The target was troponin C, isoform 2, from Pancrustacea.

Target sequence: MFDQKKTGSIEVNKVAAILNTMGQQFDDDELKTLCDSKAKDGKLDFNSFLSVASSFLEEEDDEAMQQELKEAFRLYDKEGNGYITTQVLKEILKALDDKLTPDDLDCIVEEVDTDGSGTLDFDEFMEMMTG

Starting binder sequence: SSKEKAGQILLEIKQKLIDGDYDKDEIEKLFKEIMKDDKKLSVKDKMQVHFLITRVETGGSLKYILKFLFKLMKRINQ

Here is the predicted structure of the unmutated complex.
Amino acid sequence: MFDQKKTGSIEVNKVAAILNTMGQQFDDDELKTLCDSKAKDGKLDFNSFLSVASSFLEEEDDEAMQQELKEAFRLYDKEGNGYITTQVLKEILKALDDKLTPDDLDCIVEEVDTDGSGTLDFDEFMEMMTG
Amino acid sequence: SSKEKAGQILLEIKQKLIDGDYDKDEIEKLFKEIMKDDKKLSVKDKMQVHFLITRVETGGSLKYILKFLFKLMKRINQ
């Protein structure tokens, strides 16, 4: 129970690794200066990490993001119909939170299924995920 | 607060993914803890959590897993 890394903070030296893995380019000295300005004992809390990372994140690559979401959509639409059903959506939500009642699931699904079709095509899925 | 707790869990997930020292079931458990502690997550947030769990489990691109995780962190901070 002495794992201090579970206190909800991240070491400053890991911020560069996160940005590099996300494909962001940055000036090492600029990053260090900003991190040092917000760090406590060499660590950033959640809000400080968000502030620092937001300063260096480039605009999203929409095409690459769409390809990732398209791959995920295919996992949900295993039959290749071009849509996922609201029943599949309910199964996903129930798996994440088993306290959702059928009425809760119906309400959530109605909010997503704006045209009442009982299905969610890729464009609707994309809008839900990127919003 | 539950918002602050969710942020702490998300930072832990990000750190584990970068370090590469994690069990896929452990990552799923941490994501599900966010669901239990924050009853005000939107449908979009819940679907994003499921997407992230699925991509970690299926060996998705770490680059985009981290980008989507960051988008979730920003929404929860609002």
């Amino acid at each position: 129970m002495f794992d201090q890394k579970k206190t909800g903070s991240i070491e400053v030296n890991k911020v560069a690794a996160i940005l590099n893995t996300m494909g962001q380019q940055f000036d090492d000295d600029e990053l260090k200066t900003l991190c040092d300005s917000k760090a406590k004992d060499g660590k950033l809390d959640f809000n400080s990490f968000l502030s620092v990372a937001s300063s260096f994140l480039e605009e999203e690559d929409d095409e690459a993001m769409q390809q990732e979401l398209k791959e995920a959509f295919r996992l949900y639409d295993k039959e290749g119909n071009g849509y996922i059903t609201t029943q599949v959506l309910k199964e996903i939500l129930k798996a994440l939170d088993d306290k959702l009642t059928p009425d809760d699931l119906d309400c959530i699904v109605e909010e997503v299924d704006t045209d009442g079709s009982g299905t969610l095509d890729f464009d609707e899925f994309m809008e839900m995920m990127t919003g | 607060s539950s918002k602050e707790k969710a942020g702490q869990i998300l930072l832990e997930i990000k750190q584990k993914l970068i370090d590469g020292d994690y069990d896929k079931d452990e990552i799923e458990k941490l994501f599900k803890e966010i669901m239990k502690d924050d009853k005000k997550l939107s449908v979009k947030d819940k679907m994003q959590v499921h997407f992230l769990i699925t991509r970690v489990e299926t060996g998705g691109s770490l680059k985009y897993i981290l980008k989507f995780l960051f988008k979730l962190m920003k929404r929860i901070n609002q």

All structures and binding outcomes here were computed predictions, not measurements.

## Mutant 1: Phe51Leu

Phe51, on the binder's third helix, rested against target Leu69, Ala72 and Met129. Swapping in leucine was predicted to leave binding about level with the starting design, so the change was not kept. Leu51 still reached Ala72 and Met129 but lost Leu69, suggesting that a smaller hydrophobic side chain could do most of the ring's job.

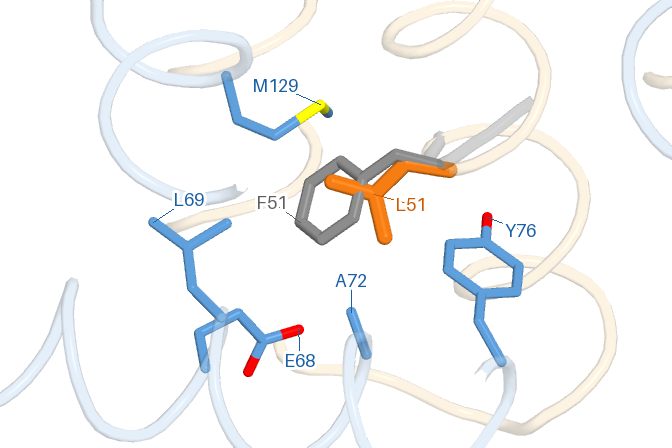
Phe51Leu, with the old side chain in gray, the new one in orange, and target Glu68, Leu69, Ala72, Tyr76 and Met129 in blue. Only one of the repeated predictions is pictured each time, with dashes for its possible hydrogen bonds; the text goes by what most predictions agree on, which may be fewer bonds.

## Mutant 2: Val43Arg

Binder Val43, also on helix 3, nestled against target Ile108 and Val112. The model estimated that Val43Arg diminished binding. The mutant could not be placed reliably on the target, so there were no new contacts to inspect. A long, charged side chain probably fitted poorly on this hydrophobic patch.

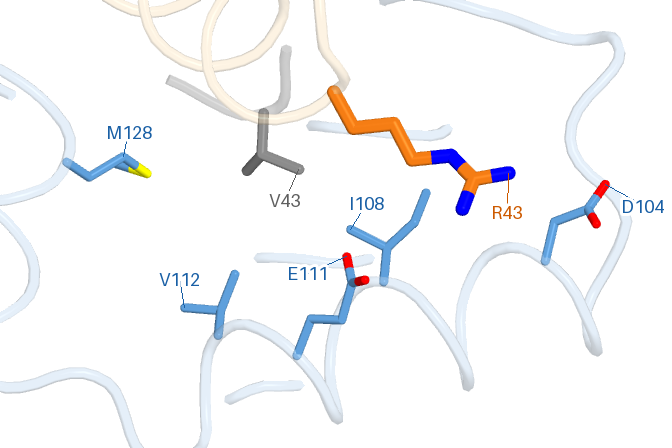
Val43Arg beside target Asp104, Ile108, Glu111, Val112 and Met128.

## Mutant 3: Lys63Tyr

Lys63, on the binder's fourth helix, lay against target Met22. In the predictions, Lys63Tyr behaved as a severely compromised binder. No dependable bound structure emerged to explain why, though a rigid ring may have been unable to fit where the flexible lysine had.

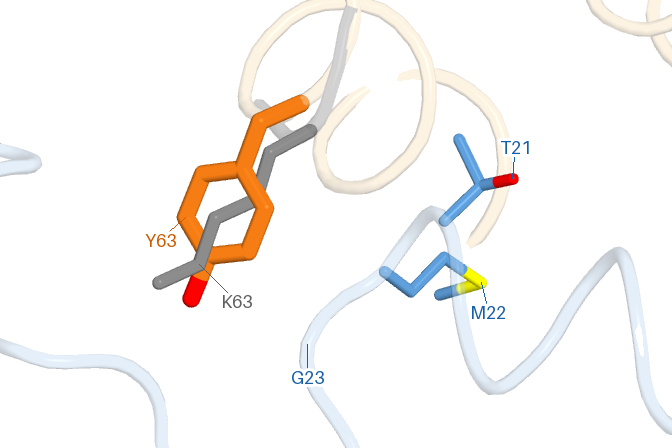
Lys63Tyr near target Thr21, Met22 and Gly23.

## Mutant 4: Phe51Tyr

This change added a hydroxyl to binder Phe51, the ring touching target Leu69, Ala72 and Met129. As modelled, the Phe51Tyr mutant seemed to bind more strongly than the starting design, and it became the best design so far.

Tyr51 kept Ala72 and Met129, gave up Leu69 and formed a hydrogen bond to target Glu68. Binder Phe68 also picked up target Met129. Tyrosine likely suited a site where hydrophobic surface bordered an acidic side chain, since it could serve both.

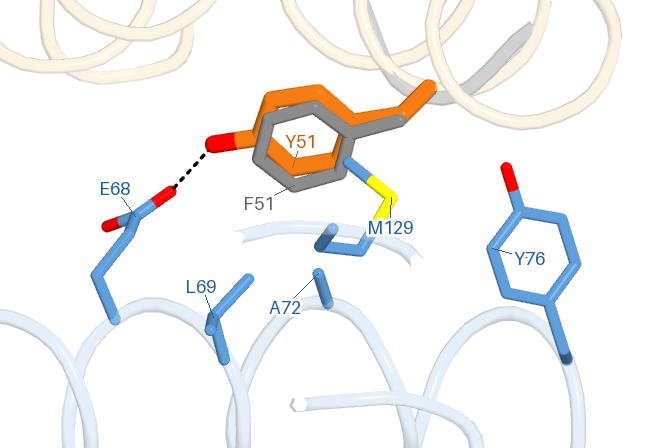
Phe51Tyr among target Glu68, Leu69, Ala72, Tyr76 and Met129.

## Mutant 5: Leu66Arg

Binder Leu66, on helix 4, covered target Thr21 and Met22. Taken on its own, Leu66Arg appeared to strongly disfavor predicted binding. The model gave no trustworthy arrangement for the complex. The likely problem was the cost of pulling a charged group out of water and onto a largely nonpolar surface.

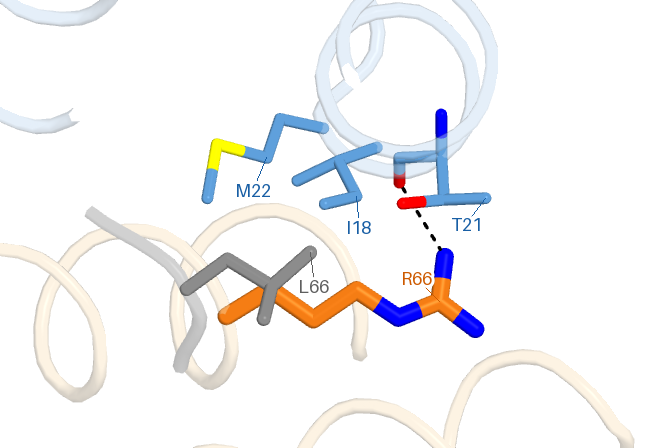
Leu66Arg facing target Ile18, Thr21 and Met22.

## Mutant 6: Met73Leu

Further along helix 4, binder Met73 touched target Phe46, Phe49 and Leu50. Compared with the best design so far, Met73Leu produced roughly equivalent computed binding, and methionine stayed. Leu73 reached only Phe46, while binder Thr54 gained a contact with target Leu75. Either the lost contacts mattered little or the gain elsewhere offset them.

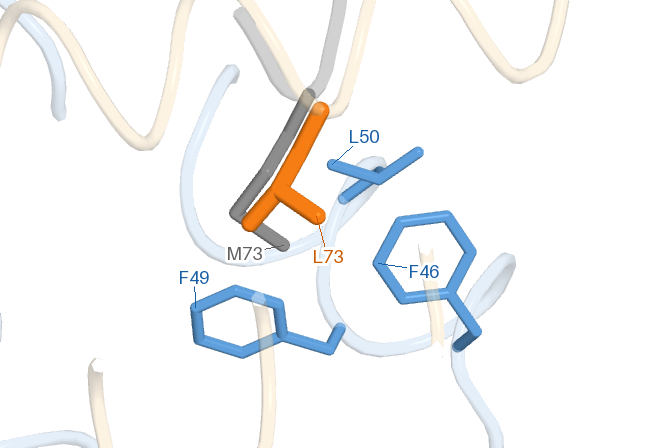
Met73Leu next to target Phe46, Phe49 and Leu50.

## Mutant 7: Gln48Leu

Binder Gln48, on helix 3, leaned on target Met129 and hydrogen-bonded to its backbone. Putting leucine there made for a stronger predicted binder, and Gln48Leu was carried forward with Phe51Tyr.

Leu48 stayed against Met129 without the hydrogen bond, and binder Arg75 now bonded to the backbone of target Met128 and Met129. Leucine was plausibly the better neighbor for methionine, with the arginine taking over the polar role.

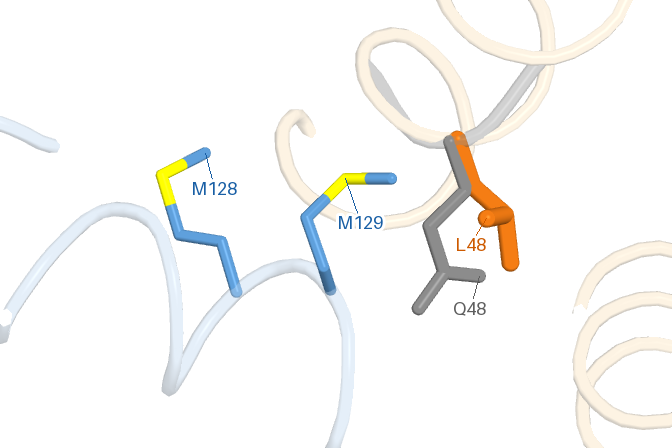
Gln48Leu alongside target Met128 and Met129.

## Mutant 8: Gly7Glu

Gly7, on the binder's first helix, only grazed target Phe46. By the model's estimate, Gly7Glu did not appreciably change binding, and it was left out. Binder Glu7 and Leu10 both met Phe46, but binder Gln8 lost target Gly8, and binder Leu11 lost target Ser9 and Ile10. The helix apparently traded one set of contacts for another.

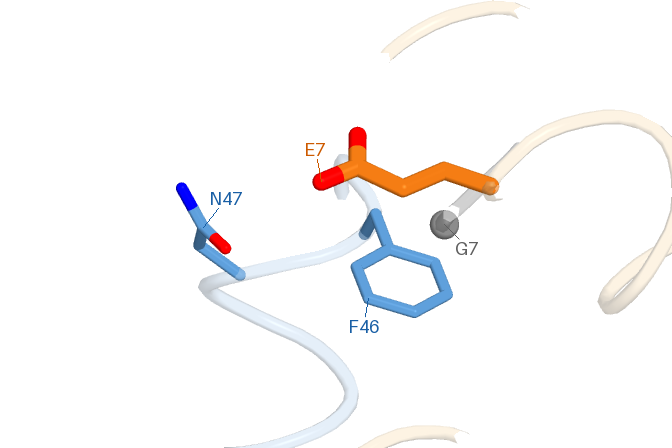
Gly7Glu near target Phe46 and Asn47.

## Mutant 9: Tyr64Phe

Binder Tyr64, on helix 4, lay across target Ala64, Met65 and Glu68. The Tyr64Phe mutant behaved in the model much like the best design so far and was not adopted. Phe64 kept the same partners, which suggested that the hydroxyl was dispensable at this position.

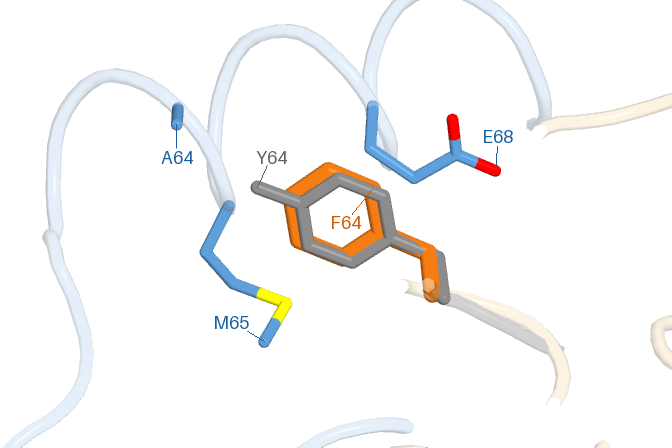
Tyr64Phe against target Ala64, Met65 and Glu68.

## Mutant 10: Arg55Lys/Lys71Tyr/Met73Trp

On helix 3, binder Arg55 formed salt bridges with target Glu68 and Glu71. On helix 4, binder Lys71 touched target Thr130, and binder Met73 touched target Phe46 and Phe49. The combined mutant seemed, by prediction, to bind less strongly than the best design so far.

Lys55 held only the Glu68 bridge, while Tyr71 and Trp73 found no new partners despite their size. The lost bridge or the added bulk could have been responsible, but the effects could not be separated.

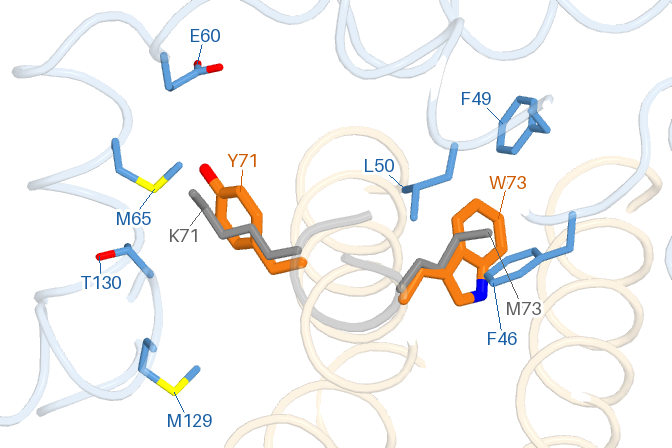
Met73Trp and Lys71Tyr with target Phe46, Phe49, Leu50, Met65 and Thr130.

## Mutant 11: Phe70Ser

Binder Phe70, on helix 4, sat in a pocket lined by target Met22, Phe49, Leu50, Ala53 and Leu57. By itself, Phe70Ser appeared to work against binding in the model. Ser70 made no lasting contact with the target, and the binder shifted, losing some helix 1 contacts. A small polar side chain presumably left the pocket unfilled and removed an anchor.

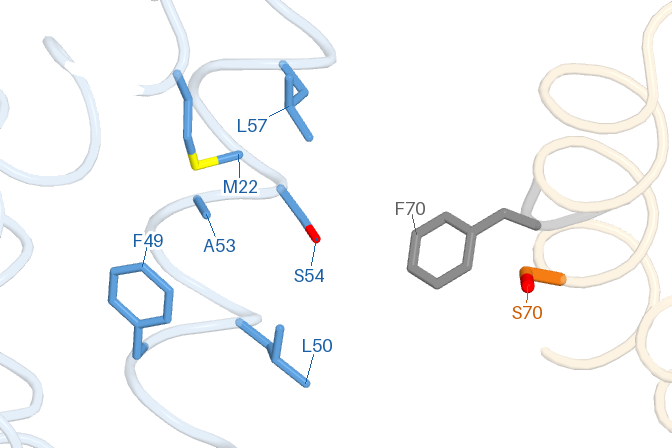
Phe70Ser amid target Met22, Phe49, Leu50, Ala53, Ser54 and Leu57.

## Mutant 12: Tyr64Gln

This change replaced binder Tyr64, the ring spanning target Ala64, Met65 and Glu68. Relative to the best design so far, Tyr64Gln produced looser predicted binding. Gln64 retained only Glu68. Since phenylalanine had been tolerated here, the broad nonpolar face of the ring was probably what counted.

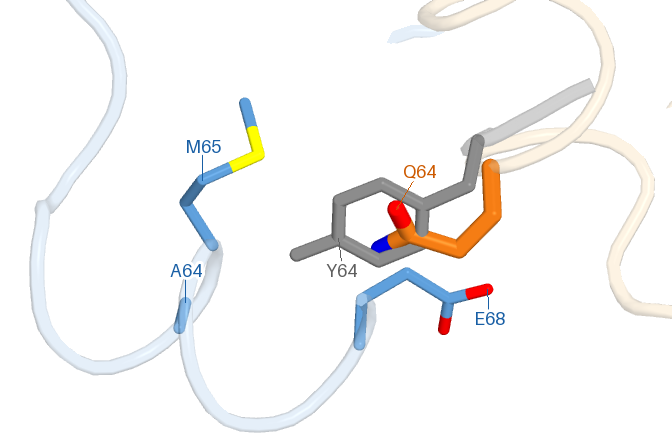
Tyr64Gln beside target Ala64, Met65 and Glu68.

## Mutant 13: Lys14Leu/Lys46Arg/Asn77Ala

Binder Lys14 (helix 1) touched target Ile18 and Phe49, binder Lys46 (helix 3) touched target Leu93, and binder Asn77 (helix 4) touched target Phe46 and Leu50. Swapping in all three changes left a far stronger predicted binder, which became the best design so far.

Leu14 added target Ile10 to the old partners, Arg46 stayed on Leu93, and Ala77 kept only Phe46. Binder Gln15 also gained a hydrogen bond to the backbone of target Ser9. Replacing a charge with leucine in a hydrophobic cluster was a plausible explanation, but none of these changes was tested alone.

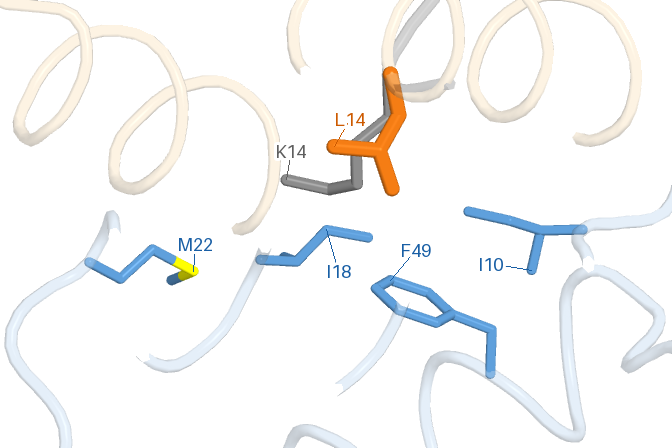
Lys14Leu among target Ile10, Ile18, Met22 and Phe49.

## Mutant 14: Leu14Arg/Gln15His/Phe68Met

Binder Leu14 contacted target Ile10, Ile18 and Phe49, while its neighbor Gln15 touched Ile10 and bonded to the backbone of target Ser9. Binder Phe68, on helix 4, met target Met65, Leu69 and Met129. The model estimated that changing them together weakened binding.

Arg14 lost Ile10, His15 lost the hydrogen bond and merely brushed target Lys14, and Met68 lost Leu69. Returning a positive charge to binder position 14 may have hurt, although either accompanying change could have done so too.

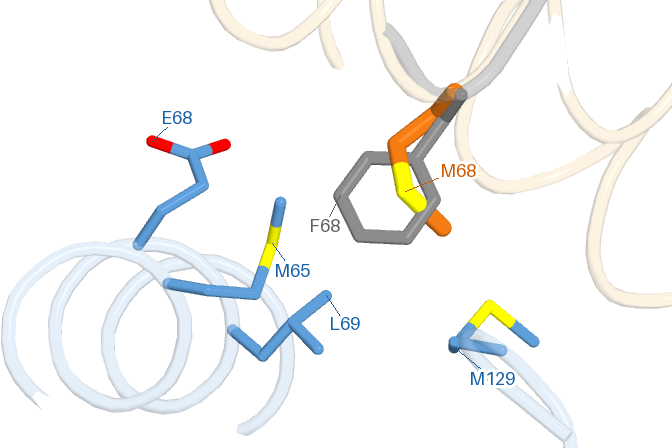
Phe68Met with target Met65, Glu68, Leu69 and Met129.

## Mutant 15: Tyr51Arg/Ile53Val/Lys67Asn

Binder Tyr51 bonded to target Glu68 and touched Ala72 and Met129, while binder Ile53, on the same helix, skimmed target Leu96. On helix 4, binder Lys67 paired with target Glu60 and both touched and hydrogen-bonded to target Met22. This mutant behaved as a greatly impaired binder in the predictions.

Arg51 formed a salt bridge at a different site, target Asp97. Val53 had no stable contact, and Asn67 kept Met22 but lost Glu60. Other binder residues let go of target Leu93, Ala95 and Leu96, suggesting a broad rearrangement that could not be pinned on one change.

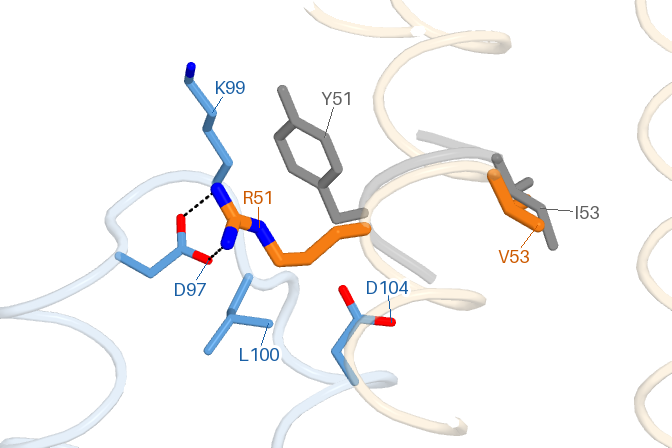
Tyr51Arg and Ile53Val, with the old binder overlaid on the new pose, near target Asp97, Lys99, Leu100 and Asp104.

## Mutant 16: His50Ala

Binder His50, on helix 3, hydrogen-bonded to target Tyr76 and lay against Tyr76, Ile92 and Leu96. As computed, His50Ala seemed to bind about as strongly as the best design so far, and histidine was retained. Ala50 still touched Leu96, and both its backbone and binder Thr54 bonded to Tyr76, perhaps compensating for the missing ring.

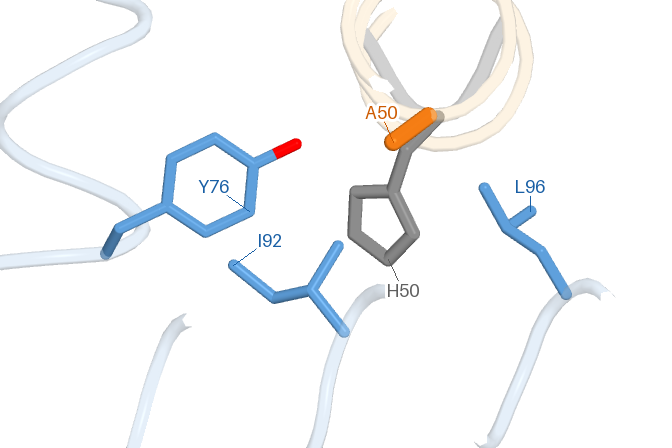
His50Ala facing target Tyr76, Ile92 and Leu96.

## Mutant 17: Gly7Glu

Binder Gly7, still scarcely in contact with target Phe46, was changed again, now with Lys14Leu/Lys46Arg/Asn77Ala in place. On its own, Gly7Glu appeared neutral for predicted binding and was not kept. Glu7 settled against Phe46, while binder Leu11 gained target Gly8 and lost target Phe49, which again looked like an even trade.

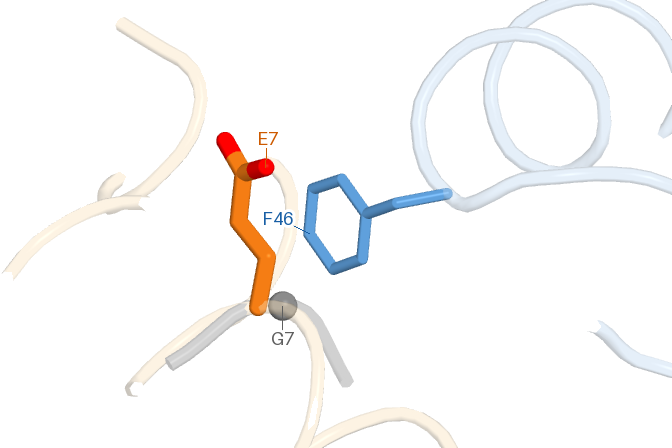
Gly7Glu next to target Phe46.

## The overall best design

The best design was mutant 13, carrying Lys14Leu/Lys46Arg/Gln48Leu/Phe51Tyr/Asn77Ala relative to the start. It was predicted to bind far better than the starting design, with a confidently modelled interface.

Final binder sequence: SSKEKAGQILLEILQKLIDGDYDKDEIEKLFKEIMKDDKKLSVKDRMLVHYLITRVETGGSLKYILKFLFKLMKRIAQ

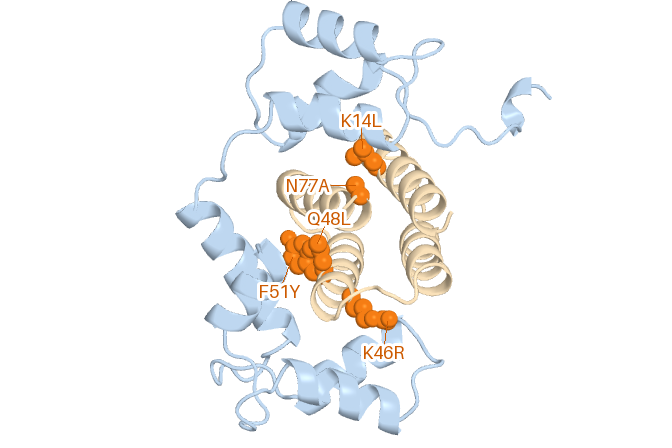
The final complex, with the target in pale blue, the binder in pale orange and the changed side chains as orange spheres.

## What the predictions favored

The predictions favored a largely hydrophobic face on binder helices 1, 3 and 4. Single changes made the clearest case for binder Val43 against target Ile108 and Val112, binder Leu66 against target Thr21 and Met22, and binder Phe70 in the pocket around target Phe49. Binder position 64 did best with an aromatic ring, with or without a hydroxyl, and position 48 preferred leucine to glutamine beside target Met129. Binder Leu14, Arg46 and Ala77 were favored as a set.

Polar groups seemed most useful where a partner was in reach, as with binder Tyr51 and target Glu68. The salt bridges from binder Arg55 and Lys67 to target glutamates also looked worth keeping, though that evidence came only from combined changes. Binder positions 7, 50 and 73 tolerated the single changes tried.

The predictions argued against arginine at binder positions 43 and 66, tyrosine at 63, and smaller polar residues in place of the rings at 64 and 70. Overall, they favored keeping the target's hydrophobic patches covered with nonpolar side chains of suitable size, and placing polar groups where the target could pair with them.